# Designing a nanobody against a Carnobacterium transcriptional regulator

The target is a helix-turn-helix transcriptional regulator from Carnobacterium, or possibly one domain of it.

Target sequence: MWLQIRKGVGAMNLISKLRKEQGISQKQLGKLLNVGQQCISSWENERTNPTPFQMQQMEELFKVKKEKIFSVIFYGKEREFKSEK

Starting nanobody, numbered sequentially along the chain: QVQLVESGGGSVQAGGSLRLSCAASGRTSSIRFTAWFRQAPGKERENVAVISRSGGSTYYAESVKGRFTISRDNAKNTVYLQMNSLKPEDTAVYYCAAFTTRRRGGIPEPGDLYWGQGTQVTVSS

A model of the two together, with the target as the first chain:
Amino acid sequence: MWLQIRKGVGAMNLISKLRKEQGISQKQLGKLLNVGQQCISSWENERTNPTPFQMQQMEELFKVKKEKIFSVIFYGKEREFKSEK
Amino acid sequence: QVQLVESGGGSVQAGGSLRLSCAASGRTSSIRFTAWFRQAPGKERENVAVISRSGGSTYYAESVKGRFTISRDNAKNTVYLQMNSLKPEDTAVYYCAAFTTRRRGGIPEPGDLYWGQGTQVTVSS
């Protein structure tokens, strides 16, 4: 049986998933983080990235490590390293 | 519905401390986050601190981190904001807000956002 290597398939970040699990809207999350709803939409649709400070804010708010929320940003280099191994 | 009543505001000299209270009543079990916001004259309302329903997650705006502490007393349905080392820049009307959630078929959905009427904090030089 031939096995395919699965690369980074899945959500690029977990913002939308975590927000929905808490039952809050993009507008409400924006209020909690002092940004506009369009900024939240932009992050969730990966048009822009949060700053390191904003990633830390989300870690504190959701109680989930920012490295997990933004795994592509943090682990993209780590995946390349792990692929060498 | 949720009702919120702030108290504890007042005037204090720079370097002083105040403790704000936000008492919640009504359908308080629907609250997922309670937050403190402030609005200074001529500025937009900004969030300064957040606490989760369980109290296990807290967040602070950078401008207040290390000086303000948010906490809750579940028995009293009350959230507090301890404000230390106050600066004139902290002068504002402080509002508490409740971010509510409801479930539809077990799926969490956003509920309404409730605001208190605000309490004035004035910090003089």

All structures and changes in binding described here are predictions, not measurements.

## Step 1: Histidine in place of Pro110

Pro110, in the binder's CDR3, rests against a target loop formed by Gly23, Ile24 and Ser25. Histidine is predicted to render the binder less potent. No reliable pose emerges, but a bulkier, polar ring plausibly fits this loop less closely than proline.

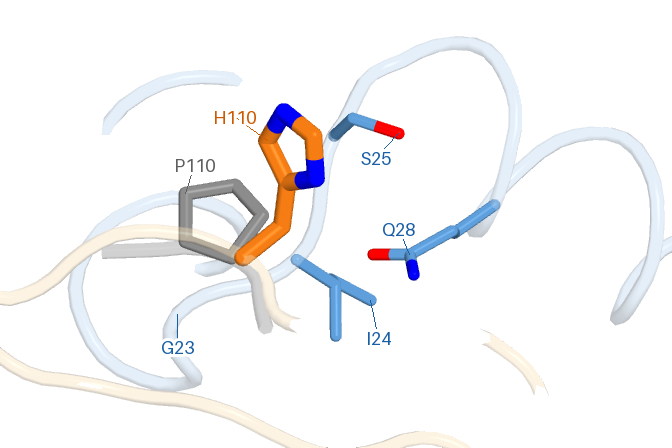
Histidine (orange) in place of Pro110 (gray), with target Gly23, Ile24, Ser25 and Gln28 (blue). These views use one predicted model apiece and draw its polar contacts as dashes; the text follows the consensus of the predictions, so the two can differ.

## Step 2: Valine in place of Phe33

Phe33, in CDR1, touches target Gln22, Ile24 and Leu61. With valine, the computed binding outlook is strongly negative. Its contacts are uncertain, but valine is probably too short to bridge the two hydrophobic target side chains.

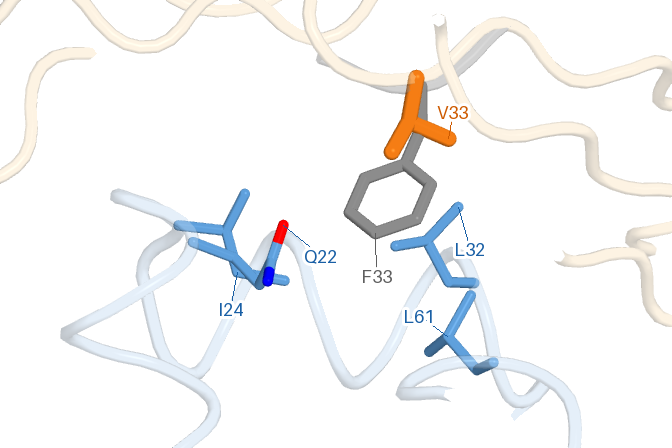
Valine in place of Phe33, overlaid on the parent's pose, with target Gln22, Ile24, Leu32 and Leu61.

## Step 3: Asparagine in place of Thr101

Thr101, in CDR3, lies against target Gly23. The predicted outcome for asparagine is a loss of affinity. The variant cannot be placed confidently; a polar amide may cover the glycine less well than threonine's compact branch.

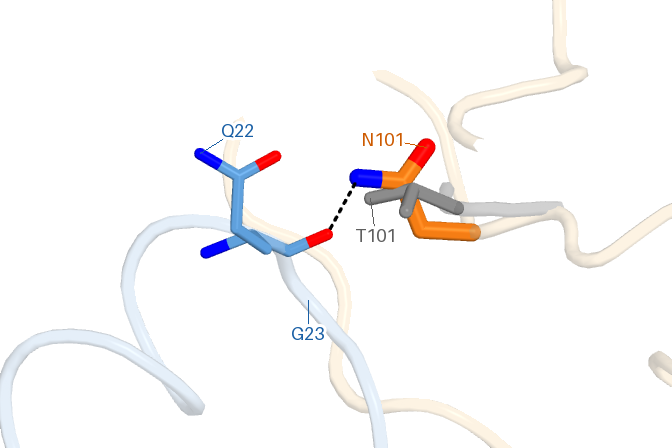
Asparagine in place of Thr101, with target Gln22 and Gly23.

## Step 4: Valine in place of Phe99

Phe99, in CDR3, meets Gln28, Lys31 and Leu32 along a target helix. With valine there, the binder is expected to grip far more loosely than the parent sequence does. The new arrangement is unclear, though removing the ring probably leaves a gap against the helix.

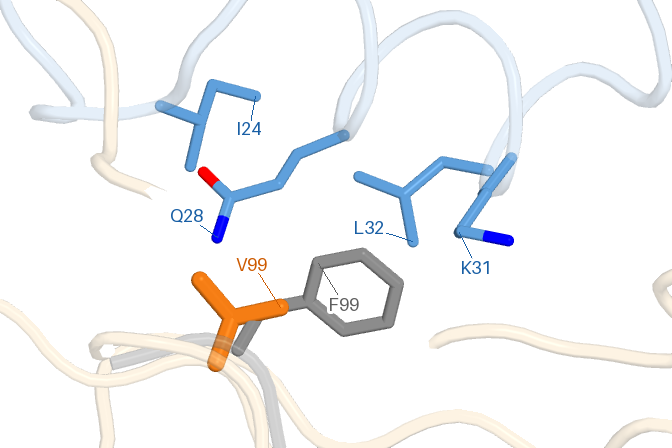
Valine in place of Phe99, overlaid on the parent's pose, with target Ile24, Gln28, Lys31 and Leu32.

## Step 5: Lysine in place of Pro108

Pro108, in CDR3, only grazes target Lys20, Glu21 and Gly23. Lysine is predicted to make the binder much less potent. There is no dependable structure to inspect, but so large an effect at so light a contact suggests that proline helps shape CDR3.

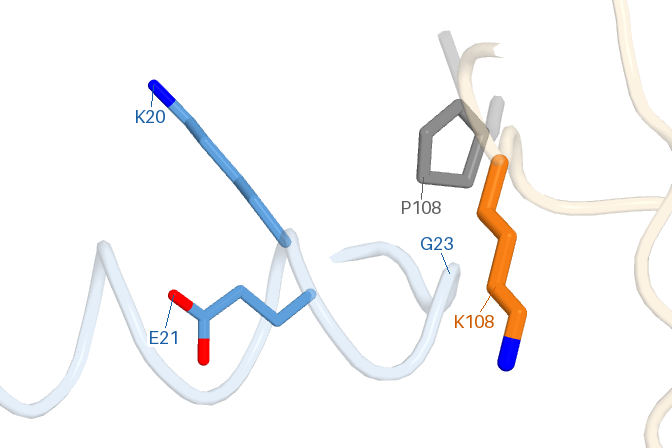
Lysine in place of Pro108, with target Lys20, Glu21 and Gly23.

## Step 6: Tyrosine in place of Phe99

This mutation adds a hydroxyl to the CDR3 ring that contacts target Gln28, Lys31 and Leu32. The modelled outlook for binding is very poor. The pose is unresolved; the site may lack room or a hydrogen-bond partner for the hydroxyl.

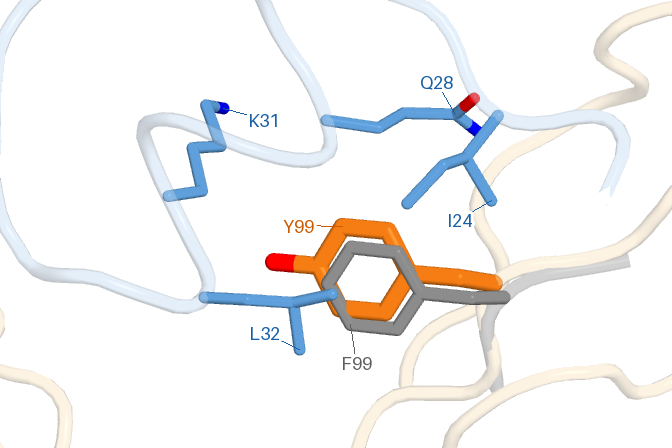
Tyrosine in place of Phe99, with target Ile24, Gln28, Lys31 and Leu32.

## Step 7: Glycine in place of Glu109

Glu109, in CDR3, makes only marginal contact with target Gly23. For glycine, the prediction is a large loss of affinity. No trustworthy pose results, and the original contact does not explain the loss. Glutamate may support the conformation of its own loop.

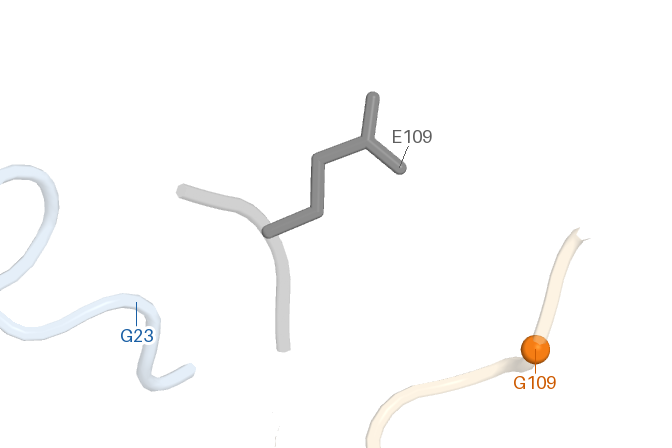
Glycine in place of Glu109, overlaid on the parent's pose, with target Gly23.

## Step 8: Glutamine in place of Pro110

A flexible, polar side chain replaces the CDR3 ring lying on target Gly23, Ile24 and Ser25. The binder is expected to hold the target much more loosely than the parent sequence does. Its placement is uncertain, but glutamine probably supplies neither proline's compact surface nor its backbone restraint.

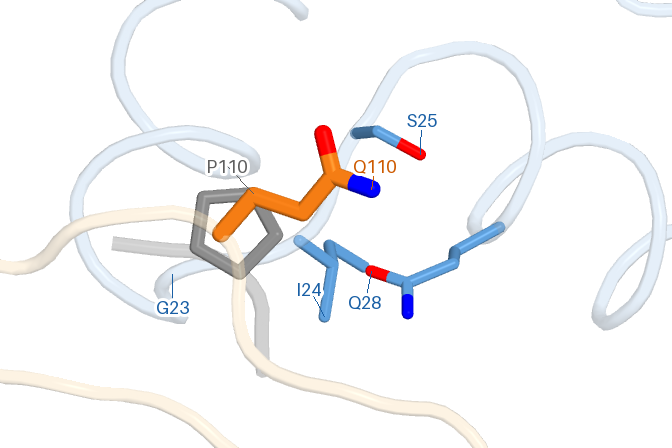
Glutamine in place of Pro110, with target Gly23, Ile24, Ser25 and Gln28.

## Step 9: Leucine in place of Phe99

An aliphatic side chain replaces the binder's aromatic contact with target Gln28, Lys31 and Leu32. In the prediction, this renders the binder far less potent. New contacts cannot be assigned, but hydrophobicity alone seems insufficient without the broad, flat ring.

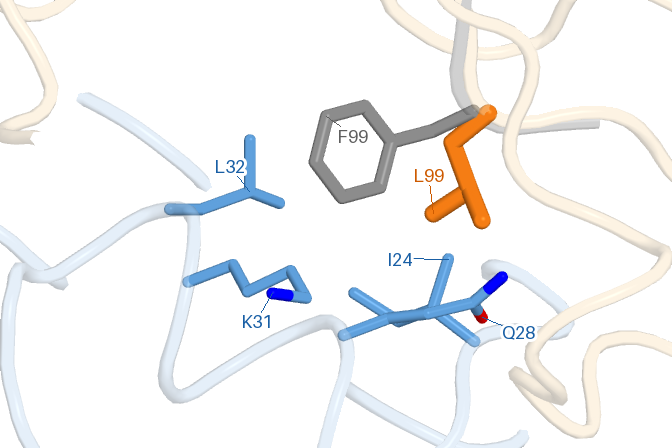
Leucine in place of Phe99, overlaid on the parent's pose, with target Ile24, Gln28, Lys31 and Leu32.

## Step 10: Serine in place of Gly111

Gly111, in CDR3, hydrogen-bonds through its backbone to target Gln28. With serine, the computed binding outlook is sharply negative. The complex is poorly defined. Glycine allows backbone angles that other residues resist, and the bond may depend on such a turn.

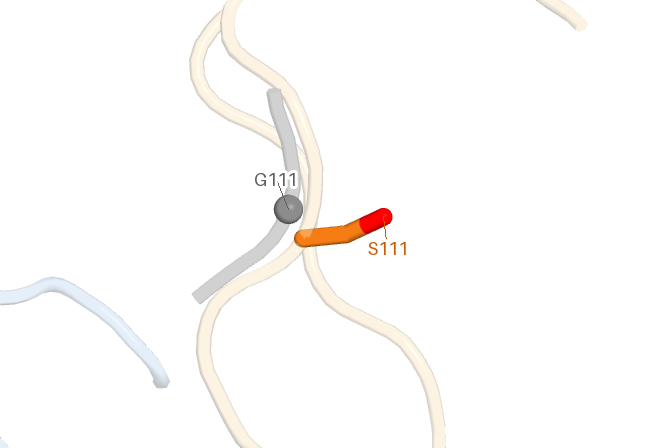
Serine in place of Gly111, with no target residue near enough to draw.

## Step 11: Serine in place of Pro110

A small polar residue takes the CDR3 position facing target Gly23, Ile24 and Ser25. The predicted result is a steep loss of affinity. No convincing pose is found, but since serine is small, crowding is unlikely to account for all the losses here.

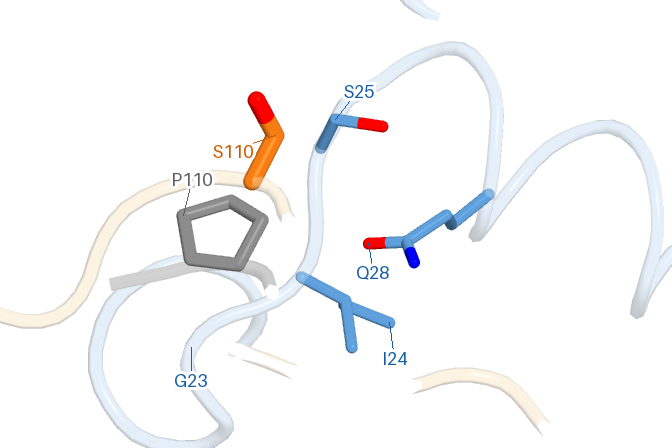
Serine in place of Pro110, with target Gly23, Ile24, Ser25 and Gln28.

## Step 12: Valine in place of Thr101

This mutation exchanges a hydroxyl for a methyl group on the CDR3 residue touching target Gly23. The binder is expected to grip more tightly than the parent sequence, and the mutation is carried forward. Val101 still contacts Gly23. Taken with the asparagine result, this suggests a preference for a compact, branched, nonpolar side chain, which sheds water more easily.

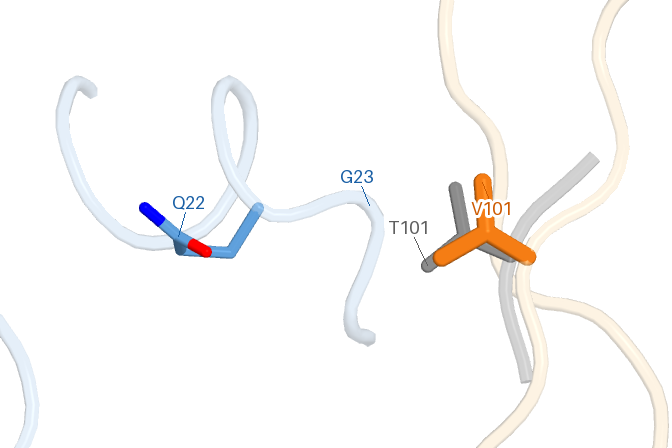
Valine in place of Thr101, with target Gln22 and Gly23.

## Step 13: Leucine in place of Phe99, alongside Val101

In the new parent sequence, Phe99 contacts target Gln28 and Leu32. Leucine is again predicted to leave the binder far less potent. The pose remains doubtful, and Val101 apparently does not relieve the need for the ring.

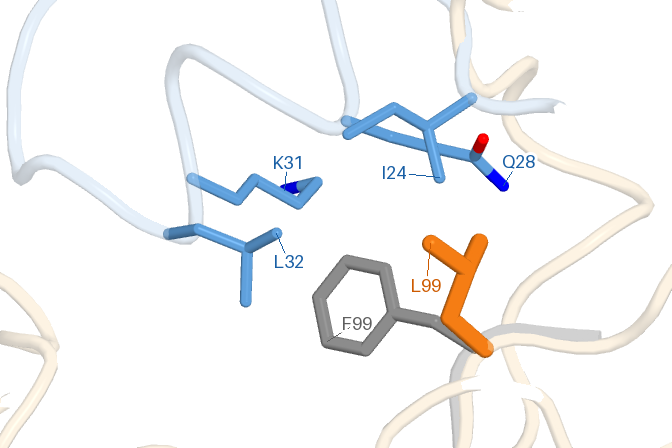
Leucine in place of Phe99, overlaid on the parent's pose, with target Ile24, Gln28, Lys31 and Leu32.

## Step 14: Phenylalanine in place of Pro110

A large hydrophobic residue replaces the CDR3 proline on target Gly23, Ile24 and Ser25. The modelled binding outlook is strongly unfavorable. No pose is secure. With small, large, polar and nonpolar replacements all losing, proline's particular geometry is the likely requirement.

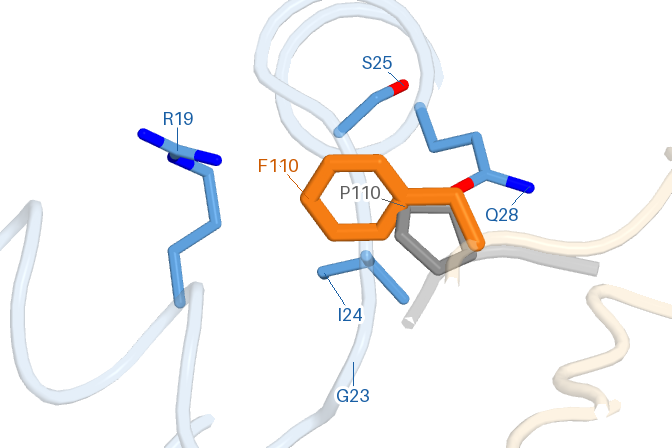
Phenylalanine in place of Pro110, with target Arg19, Gly23, Ile24, Ser25 and Gln28.

## Step 15: Methionine in place of Tyr59

Tyr59, in CDR2, lies against target Gln57 and hydrogen-bonds to it. The predicted outcome for methionine is a large gain of affinity, and it joins Val101 in the parent sequence.

Met59 gives up the side-chain hydrogen bond but still touches Gln57, and it now reaches target Leu32, Leu33 and Leu61. The backbone of binder Tyr60 also gains a hydrogen bond to Gln57. The flexible, nonpolar methionine probably settles among leucines from two helices that the rigid tyrosine did not engage, while Gln57 keeps a polar partner.

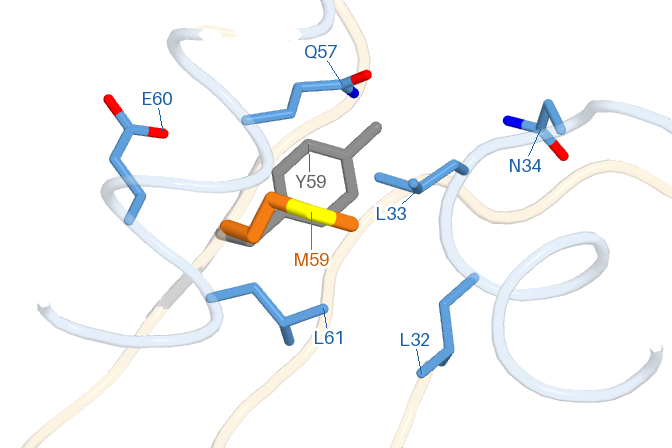
Methionine in place of Tyr59, with target Leu32, Leu33, Asn34, Gln57, Glu60 and Leu61.

## Step 16: Threonine in place of Glu109

A short, uncharged residue replaces the CDR3 glutamate that brushes target Gly23. The expected grip is far looser than that of the parent sequence. Without a reliable pose, contacts offer no explanation. Glycine and threonine both lack glutamate's charge and reach, either of which might stabilize CDR3.

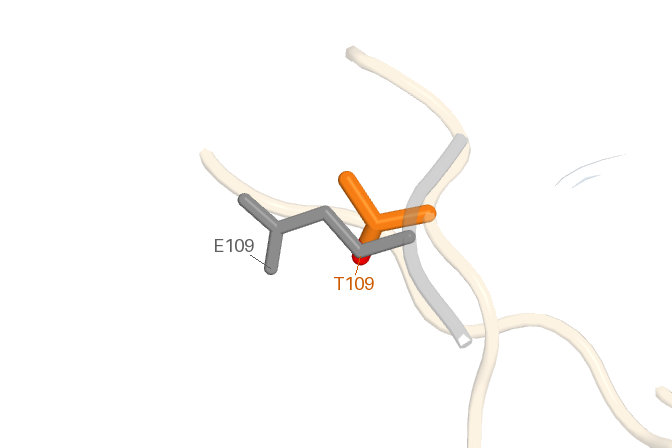
Threonine in place of Glu109, overlaid on the parent's pose, with no target residue near enough to draw.

## Step 17: Proline in place of Val50

Val50, in CDR2, contacts target Leu32. Proline is predicted to render the binder less potent, so valine stays. Pro50 keeps that contact, while binder Arg32 and Phe99 gain packing against target Gln22 and Lys31, respectively. These contacts do not explain the loss; proline, lacking a backbone NH, may disturb the binder's strand.

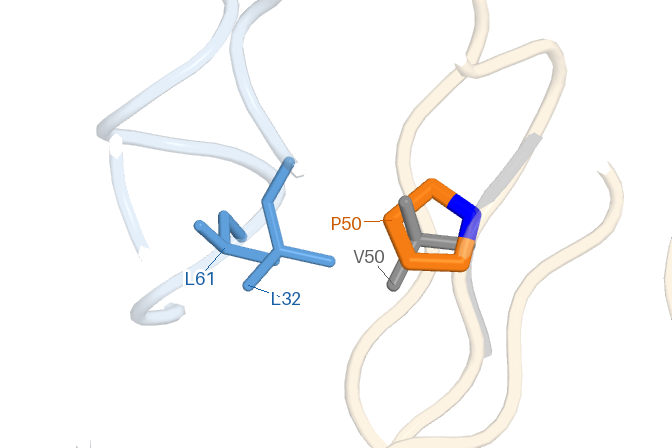
Proline in place of Val50, with target Leu32 and Leu61.

## Step 18: Glycine in place of Arg32

Arg32, in CDR1, hydrogen-bonds to target Gln22. With glycine, the computed binding outlook is positive, and the mutation is kept. Gly32 makes no persistent target contact, so the gain has no direct explanation. The hydrogen bond may have been worth less than the cost of immobilizing arginine, or glycine may let CDR1 relax.

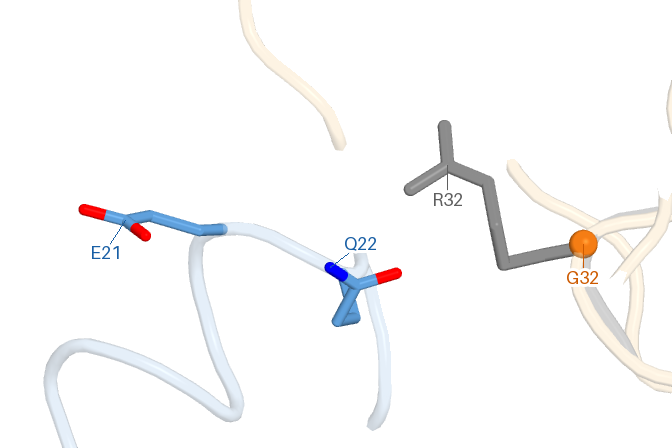
Glycine in place of Arg32, with target Glu21 and Gln22.

## The final design and what the target favors

The best design carries Gly32, Met59 and Val101. It is predicted to bind far better than the starting nanobody, with a confidently modelled interface.

Final sequence: QVQLVESGGGSVQAGGSLRLSCAASGRTSSIGFTAWFRQAPGKERENVAVISRSGGSTMYAESVKGRFTISRDNAKNTVYLQMNSLKPEDTAVYYCAAFTVRRRGGIPEPGDLYWGQGTQVTVSS

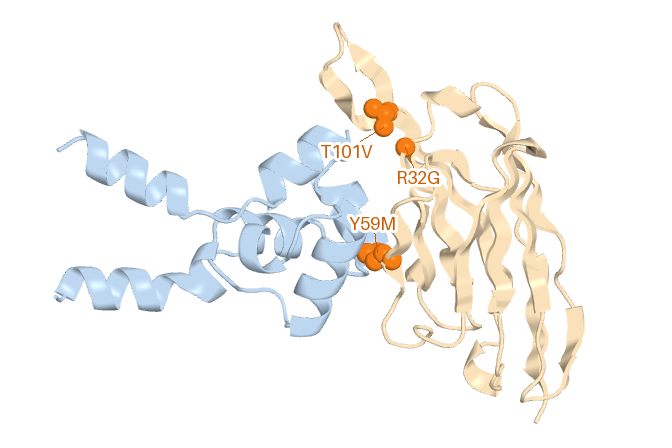
The final complex, with the target pale blue, the binder pale orange and the mutated side chains as orange spheres.

The predictions favor nonpolar coverage of target Ile24, Leu32, Leu33 and Leu61, supplied by phenylalanine at binder positions 33 and 99, valine at 50 and flexible methionine at 59. Around target Gly23, they favor compact Val101 and an unchanged stretch of Pro108, Glu109, Pro110 and Gly111.

Polar contacts complete the modelled interface. The backbones of binder Asn47, Gly56, Tyr60 and Gly111 bond to target Asn34, Lys63, Gln57 and Gln28, respectively, and binder Lys65, never varied, forms a salt bridge with target Glu60. Binder position 32 appears to need no side chain.

The predictions argue against shrinking either phenylalanine, adding a hydroxyl at 99, placing an amide at 101 or proline at 50, and assuming that a CDR3 residue is free to change because it makes little contact.